The target surface covered by this binder had two parts: a patch of loop and strand with exposed aromatic and proline rings, and the open edge of a β-sheet beside a helix. The target was an Asp23/Gls24 family envelope stress response protein from Streptosporangiaceae, possibly a single domain of it. The binder had 89 residues, forming three helices and a tyrosine-rich tail with a short strand.

Target sequence: MPAKTPAHEIADRVRQCPDVEGLSGGPFGVVATYLPGETVPGVAIRDDEVEISIVAKAGRPLPEIAGEVREAIKELTGGRAVNIHIGGLK

Starting binder: SEEVEAILRALNEIEKGIEEYGPDDPELRRLLREVRELKRRLRRLLRNGSEDFEELKRKFERLFKQARYYLKRLYRQNPYYYYYNYYNQ

A model of the two together, with the target as the first chain:
């Protein structure tokens, strides 16, 4: 297989965060990367920003969870702003 | 082609979202009609090549941006949707 795409690499880092239950494309599936043959839900890399959409585990303050996700991926974003959507709790 | 199929997957998700979250909203109903028409044209392209893919791709990009706009509006109205912005420099 070719090397991982940036979207896959970011998704893998986000999934490793302990308070992230999962990645989700959101209500319209627009926070996602649609690739030939596959979809990376919850990660979208735009010209000027990276959008992440997660379902978080209940129990910790959401700003702390968002901050940990941002820190986990910040070297992968190419200087782009990072926008983190938390659309659900489990 | 796999690229056309990827666009169709995205359009399917947009369609599902409109049907679930805004079936009675006039702006979303208009978007839904455009999504359905684009899906038909992409399927025609797959069957017999009778459509201009670059034109359809441009229409998709426009519709996708519109769907993103409505998603952001929905998130602001939902008490369980939280949004955090970080500027990386």

All structures and effects on binding described here were computed, not measured. Each candidate was made from, and compared with, the best design so far, called the template. Mutations were always in the binder.

The first candidate combined E2K and Y86D. Glu2, in the first helix, lay against target Pro36, while Tyr86, in the tail, touched target Ala66, Arg70 and Ile84. Relative to the starting template, predicted binding improved, and both mutations were kept. Lys2 still met Pro36, and Asp86 formed a salt bridge with Arg70 while preserving backbone pairing with target Val82. The charge pair was a plausible cause, although neither mutation was tested alone.

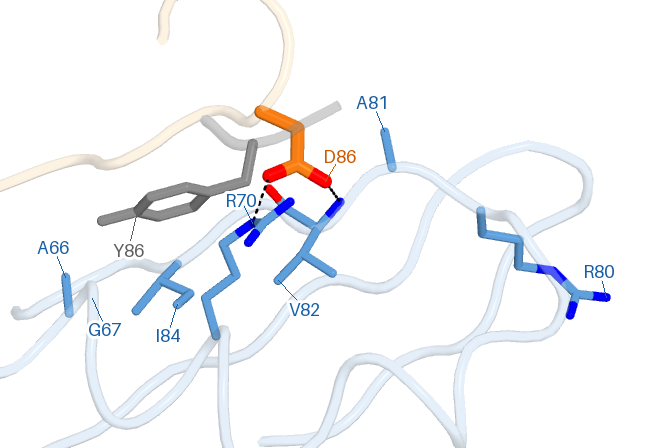
Y86D, with the old side chain gray, the new one orange, and target residues including Ala66, Arg70 and Val82 blue. These views use one predicted model apiece and draw its polar contacts as dashes; the text goes by what most predictions agree on, which may be fewer bonds.

Tyr80, in the loop before the binder's strand, only grazed target Leu62 and Ile86. Y80D yielded a binder predicted to grip more firmly than the template, and it was carried forward. Asp80 was equally peripheral, so the contacts did not explain the gain.

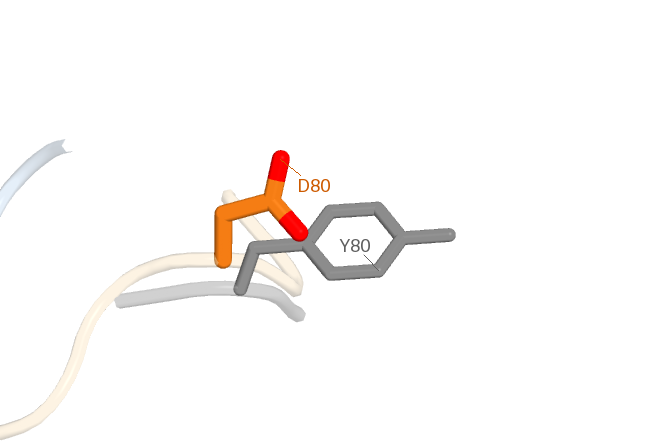
Y80D, with no target residue close enough to draw.

A10Q and R68H came together. Ala10, in the first helix, rested on target Tyr34; Arg68, in the third, touched target Val30 and Arg46 and formed salt bridges with Glu49 and Glu51. After these mutations, modelled affinity was lower. Gln10 still met Tyr34, but His68 retained only Val30. Histidine is shorter and mostly neutral, so the lost salt bridges may have contributed.

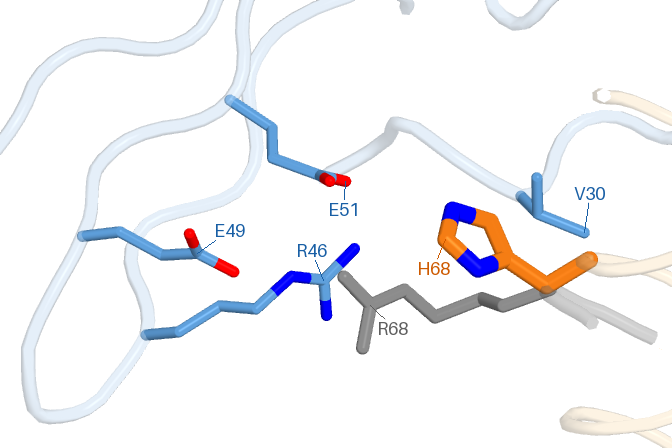
R68H with target Val30, Arg46, Glu49 and Glu51.

Consider K2R with A6R, at first-helix positions that touched target Pro36 and Tyr34, respectively. The pair greatly worsened predicted binding. Arg2 added a hydrogen bond to the Pro36 backbone, and Arg6 reached target Leu35 as well as Tyr34. These contacts did not explain the loss, though fitting a long, charged side chain into an alanine's place may have been costly.

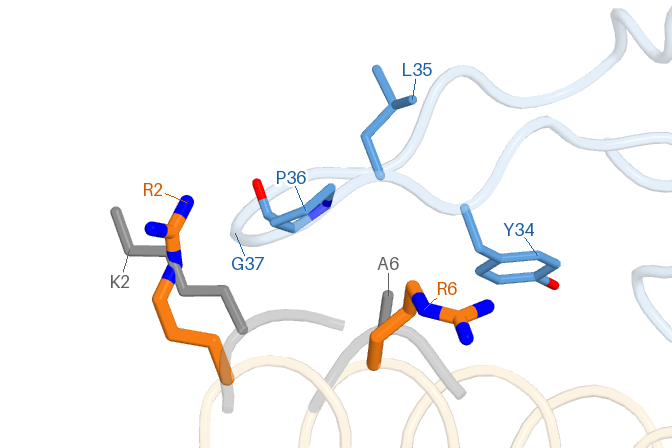
A6R and K2R with target Tyr34, Leu35 and Pro36.

Next came I14F and Y84L. Ile14, in the first helix, brushed target Phe28 and Val30; Tyr84, in the strand, lay against target Ala66 and Arg70 and paired with the backbone of Ile84. Relative to the template, computed binding deteriorated sharply. The binder could not be placed reliably, leaving no new contacts to interpret and no way to apportion blame.

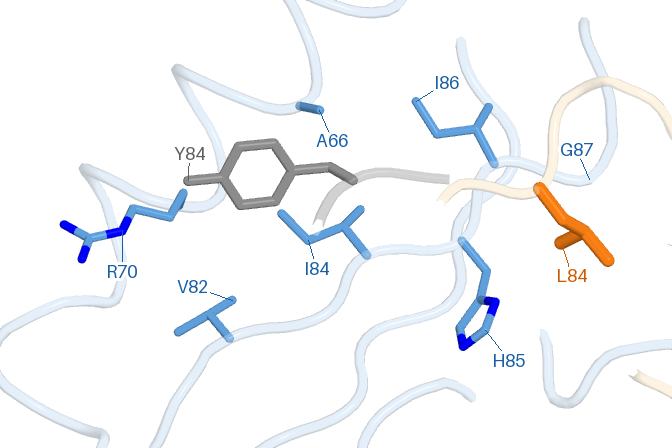
Y84L laid onto the template's pose, with target Ala66, Arg70 and Ile84.

Leu28, in the binder's second helix, had no lasting target contact. L28Q yielded a candidate expected to hold the target much less firmly. Gln28 made no steady contact either, but binder Ile18 lost target Phe28, and binder Phe64 lost target Tyr34. A polar side chain may have disturbed the helix packing that positioned those residues.

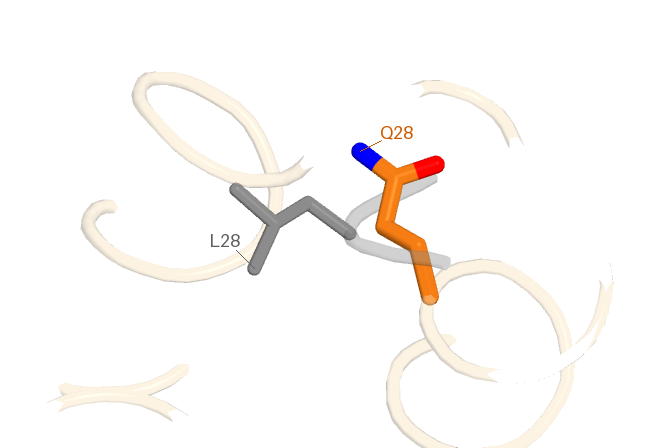
L28Q, with no target residue near enough to show.

I18M and R68Q changed a first-helix contact with target Phe28 and the arginine bridging target Glu49 and Glu51. After both mutations, predicted affinity was far lower. No dependable pose emerged. Neutral glutamine cannot form salt bridges, which suggested one cause, but the methionine could also have mattered.

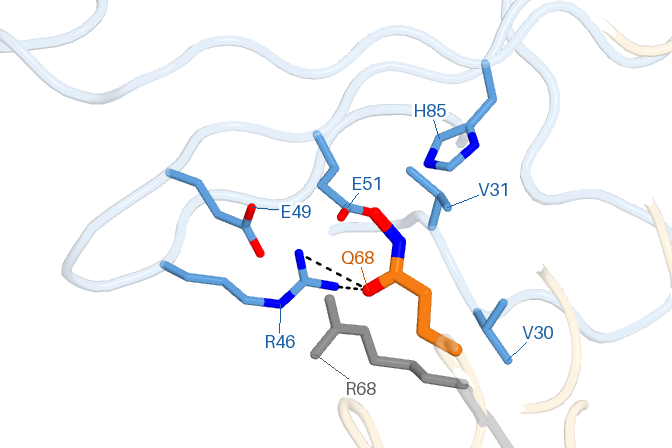
R68Q with target Val30, Arg46, Glu49 and Glu51.

Consider A10F with R68F, which put rings in place of the alanine on target Tyr34 and the arginine beside the target's glutamates. Modelled binding became much worse, and the binder's position was uncertain. Crowding at position 10 and lost charge pairing at 68 were both plausible explanations.

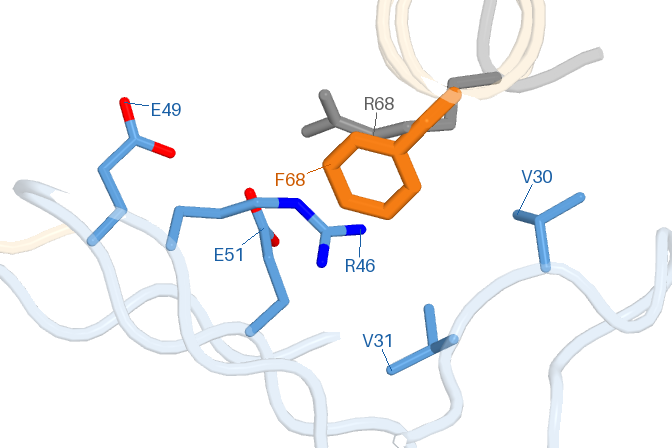
R68F beside target Val30, Arg46, Glu49 and Glu51.

Another candidate carried I18D and F64V. Ile18 touched target Phe28, and Phe64, in the third helix, covered target Val30 and Tyr34. Against the template, predicted binding deteriorated severely. There was no trustworthy complex to inspect, but both mutations removed nonpolar surface that had probably shielded the target's rings from water.

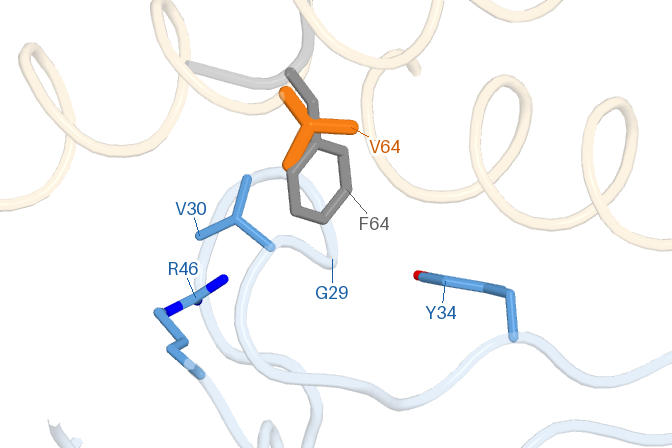
F64V with target Val30, Tyr34 and Arg46.

Y84F removed only the hydroxyl from the strand tyrosine lying against target Ala66, Arg70 and Ile84. It yielded a binder computed to grip less firmly. Phe84 kept its backbone pairing and met target Leu62, Pro63 and Ile86, but binder Tyr82 lost its packing against the latter two, and binder Asp86 lost its pairing with target Val82. The hydroxyl may have helped seat the tail.

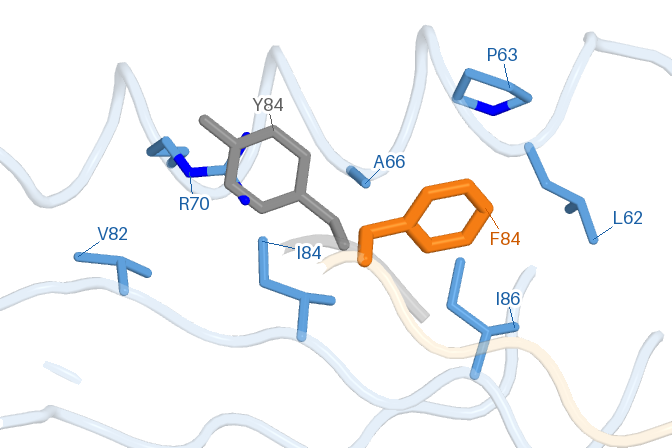
Y84F with target Leu62, Pro63, Ala66 and Arg70.

D86R reversed the charge of the tail residue that bridged to target Arg70 and paired with Val82. After this mutation, expected affinity was lower. Arg86 lost both interactions and only skimmed the surface. Repulsion from Arg70 was the likely reason, supporting the idea that an acidic side chain suited this position.

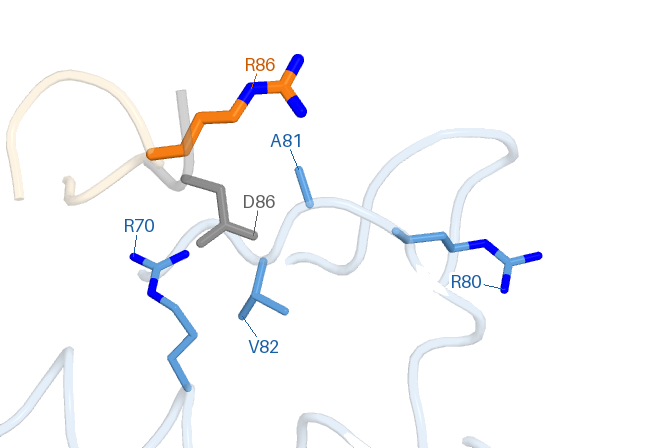
D86R with target Arg70, Ala81 and Val82.

Take F53Y with L71E, both in the third helix. Phe53 had no persistent target contact, whereas Leu71 touched target Pro27, Phe28 and Val30. The pair improved predicted binding and entered the template. Tyr53 remained off the interface; Glu71 kept leucine's contacts, added target Gly26 and hydrogen-bonded to the Phe28 backbone. Glutamate can pack with its stem while its tip accepts a hydrogen bond, a possible explanation, although its effect was not isolated.

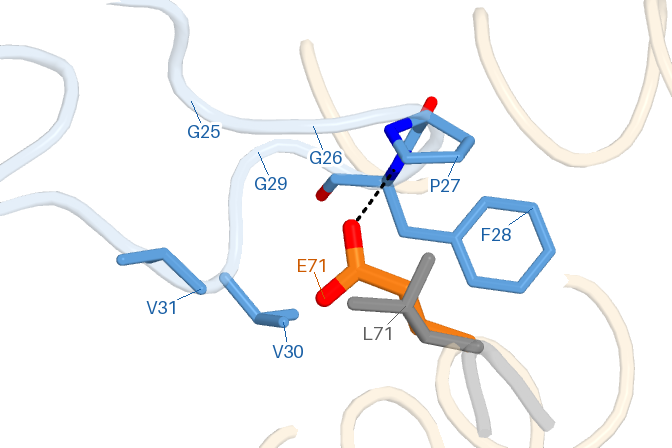
L71E with target Gly26, Pro27, Phe28 and Val30.

R9Y and G17Q both altered the first helix. Arg9 lay against target Tyr34 and hydrogen-bonded to Thr39 and the backbones of Leu35 and Glu38; Gly17 scarcely reached target Pro27 and Phe28. Relative to the new template, modelled binding deteriorated greatly, with no reliable placement. Tyrosine probably could not reproduce arginine's hydrogen bonds, and glutamine may have added unwelcome bulk.

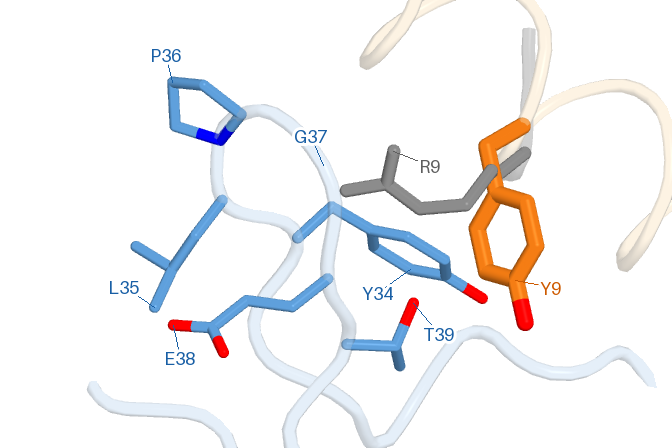
R9Y with target Tyr34, Leu35, Glu38 and Thr39.

A10G and Y70L shrank the alanine on target Tyr34 and a third-helix tyrosine on target Phe28. They yielded a binder predicted to hold far less firmly. Each new residue hardly reached its former partner, suggesting lost packing as the cause. Glycine may also have loosened the helix.

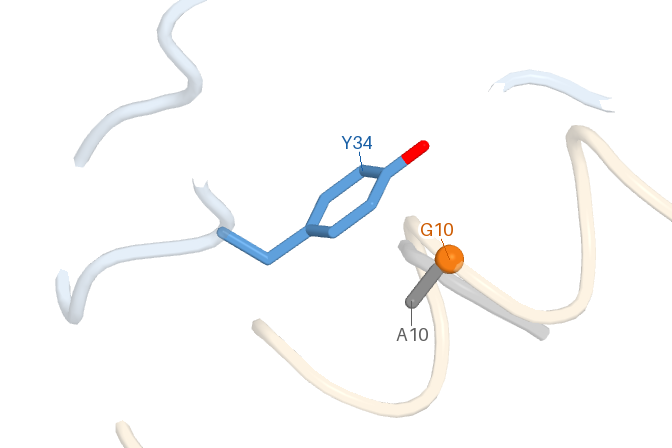
A10G with target Tyr34.

F64L replaced the ring that spanned target Val30 and Tyr34. After this mutation, computed affinity was lower. Leu64 touched only Val30, and binder Tyr70 came away from target Phe28. Being hydrophobic was apparently insufficient here without the ring's reach.

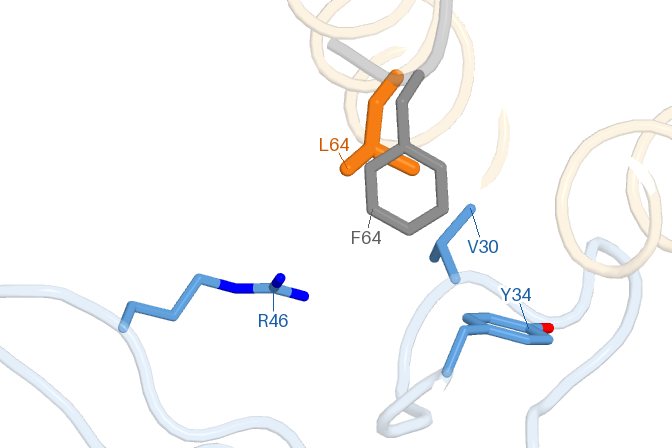
F64L with target Val30, Tyr34 and Arg46.

Consider E3D with E13K, in the first helix. Glu3 had only glancing contact with target Pro36, as did Glu13 with target Pro27, Phe28, Gly29 and Tyr34. The pair left predicted binding about the same, and the template was retained. Both replacements stayed at the margin, which probably explained why even a charge reversal was tolerated.

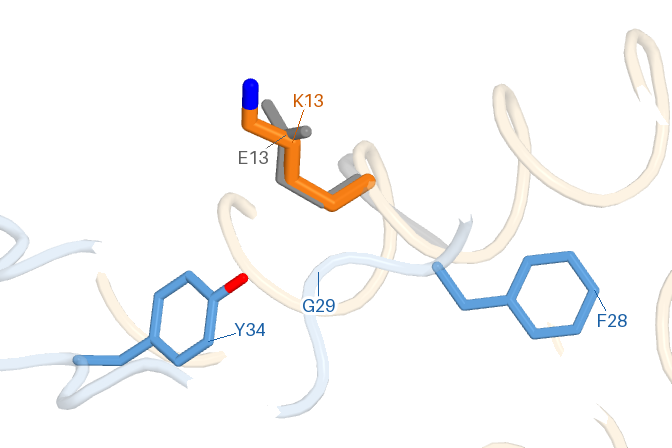
E13K with target Phe28, Gly29 and Tyr34.

F64L returned alongside Y82V. Phe64 covered target Val30 and Tyr34, while Tyr82, in the strand, touched target Leu62 and paired with the backbone of Ile86. Relative to the template, expected binding deteriorated sharply. Leu64 again lost Tyr34, but Val82 kept both contacts. Since F64L alone had cost less, valine seemed to add a penalty, perhaps by burying less surface.

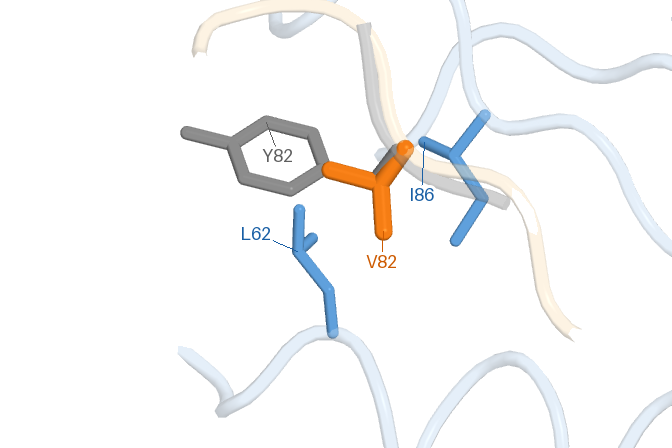
Y82V with target Leu62 and Ile86.

A10D replaced the methyl group resting on target Tyr34 with an acidic side chain. It yielded a candidate modelled to grip much less firmly. Asp10 gained a hydrogen bond to Tyr34, yet binder Lys2 and Ala6 lost their packing, and binder Arg9 lost its bond to target Leu35. The larger, charged group probably displaced this stretch of helix.

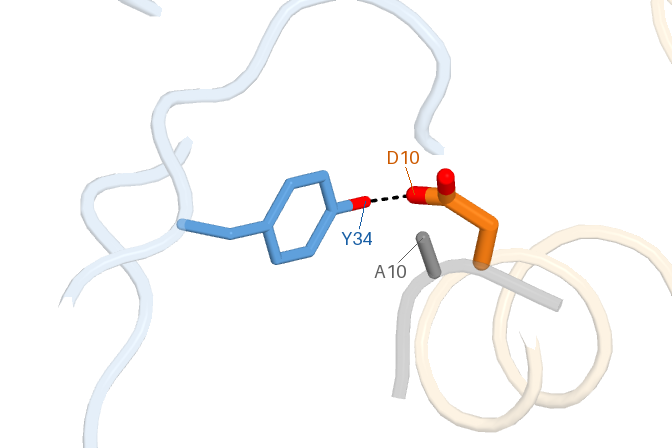
A10D with target Tyr34.

The best design overall carried E2K, F53Y, L71E, Y80D and Y86D. It was predicted to bind far better than the starting binder, with a confidently modelled interface.

Final binder: SKEVEAILRALNEIEKGIEEYGPDDPELRRLLREVRELKRRLRRLLRNGSEDYEELKRKFERLFKQARYYEKRLYRQNPDYYYYNDYNQ

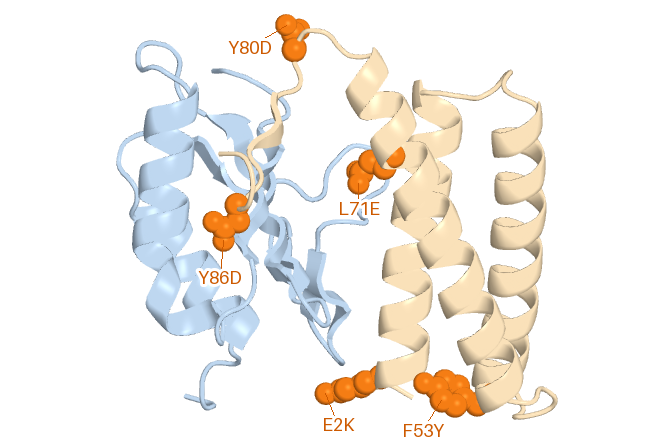
The final complex, with the target pale blue, the binder pale orange, and side chains that differ from the start as orange spheres.

On the aromatic patch, the predictions favored close nonpolar packing: a small alanine at binder position 10 and a full phenylalanine ring at 64 against target Tyr34, with binder Ile18 and Tyr70 against target Phe28. Around these, they favored polar side chains with definite partners: binder Arg9 bonding to target Leu35, Glu38 and Thr39, binder Arg68 pairing with target Glu51, and binder Glu71 reaching the backbone of target Phe28. The evidence for positions 9, 18, 68, 70 and 71 came only from paired mutations.

Along the sheet edge, the predictions favored a backbone-paired strand with tyrosines at binder positions 82 and 84, an aspartate at 86 facing target Arg70, and another at 80 for reasons the contacts left open. They disfavored a positive charge at 86, an acid at 10, a smaller side chain at 64, arginines together at 2 and 6, and a polar replacement for binder Leu28, which seemed to support the interface from behind.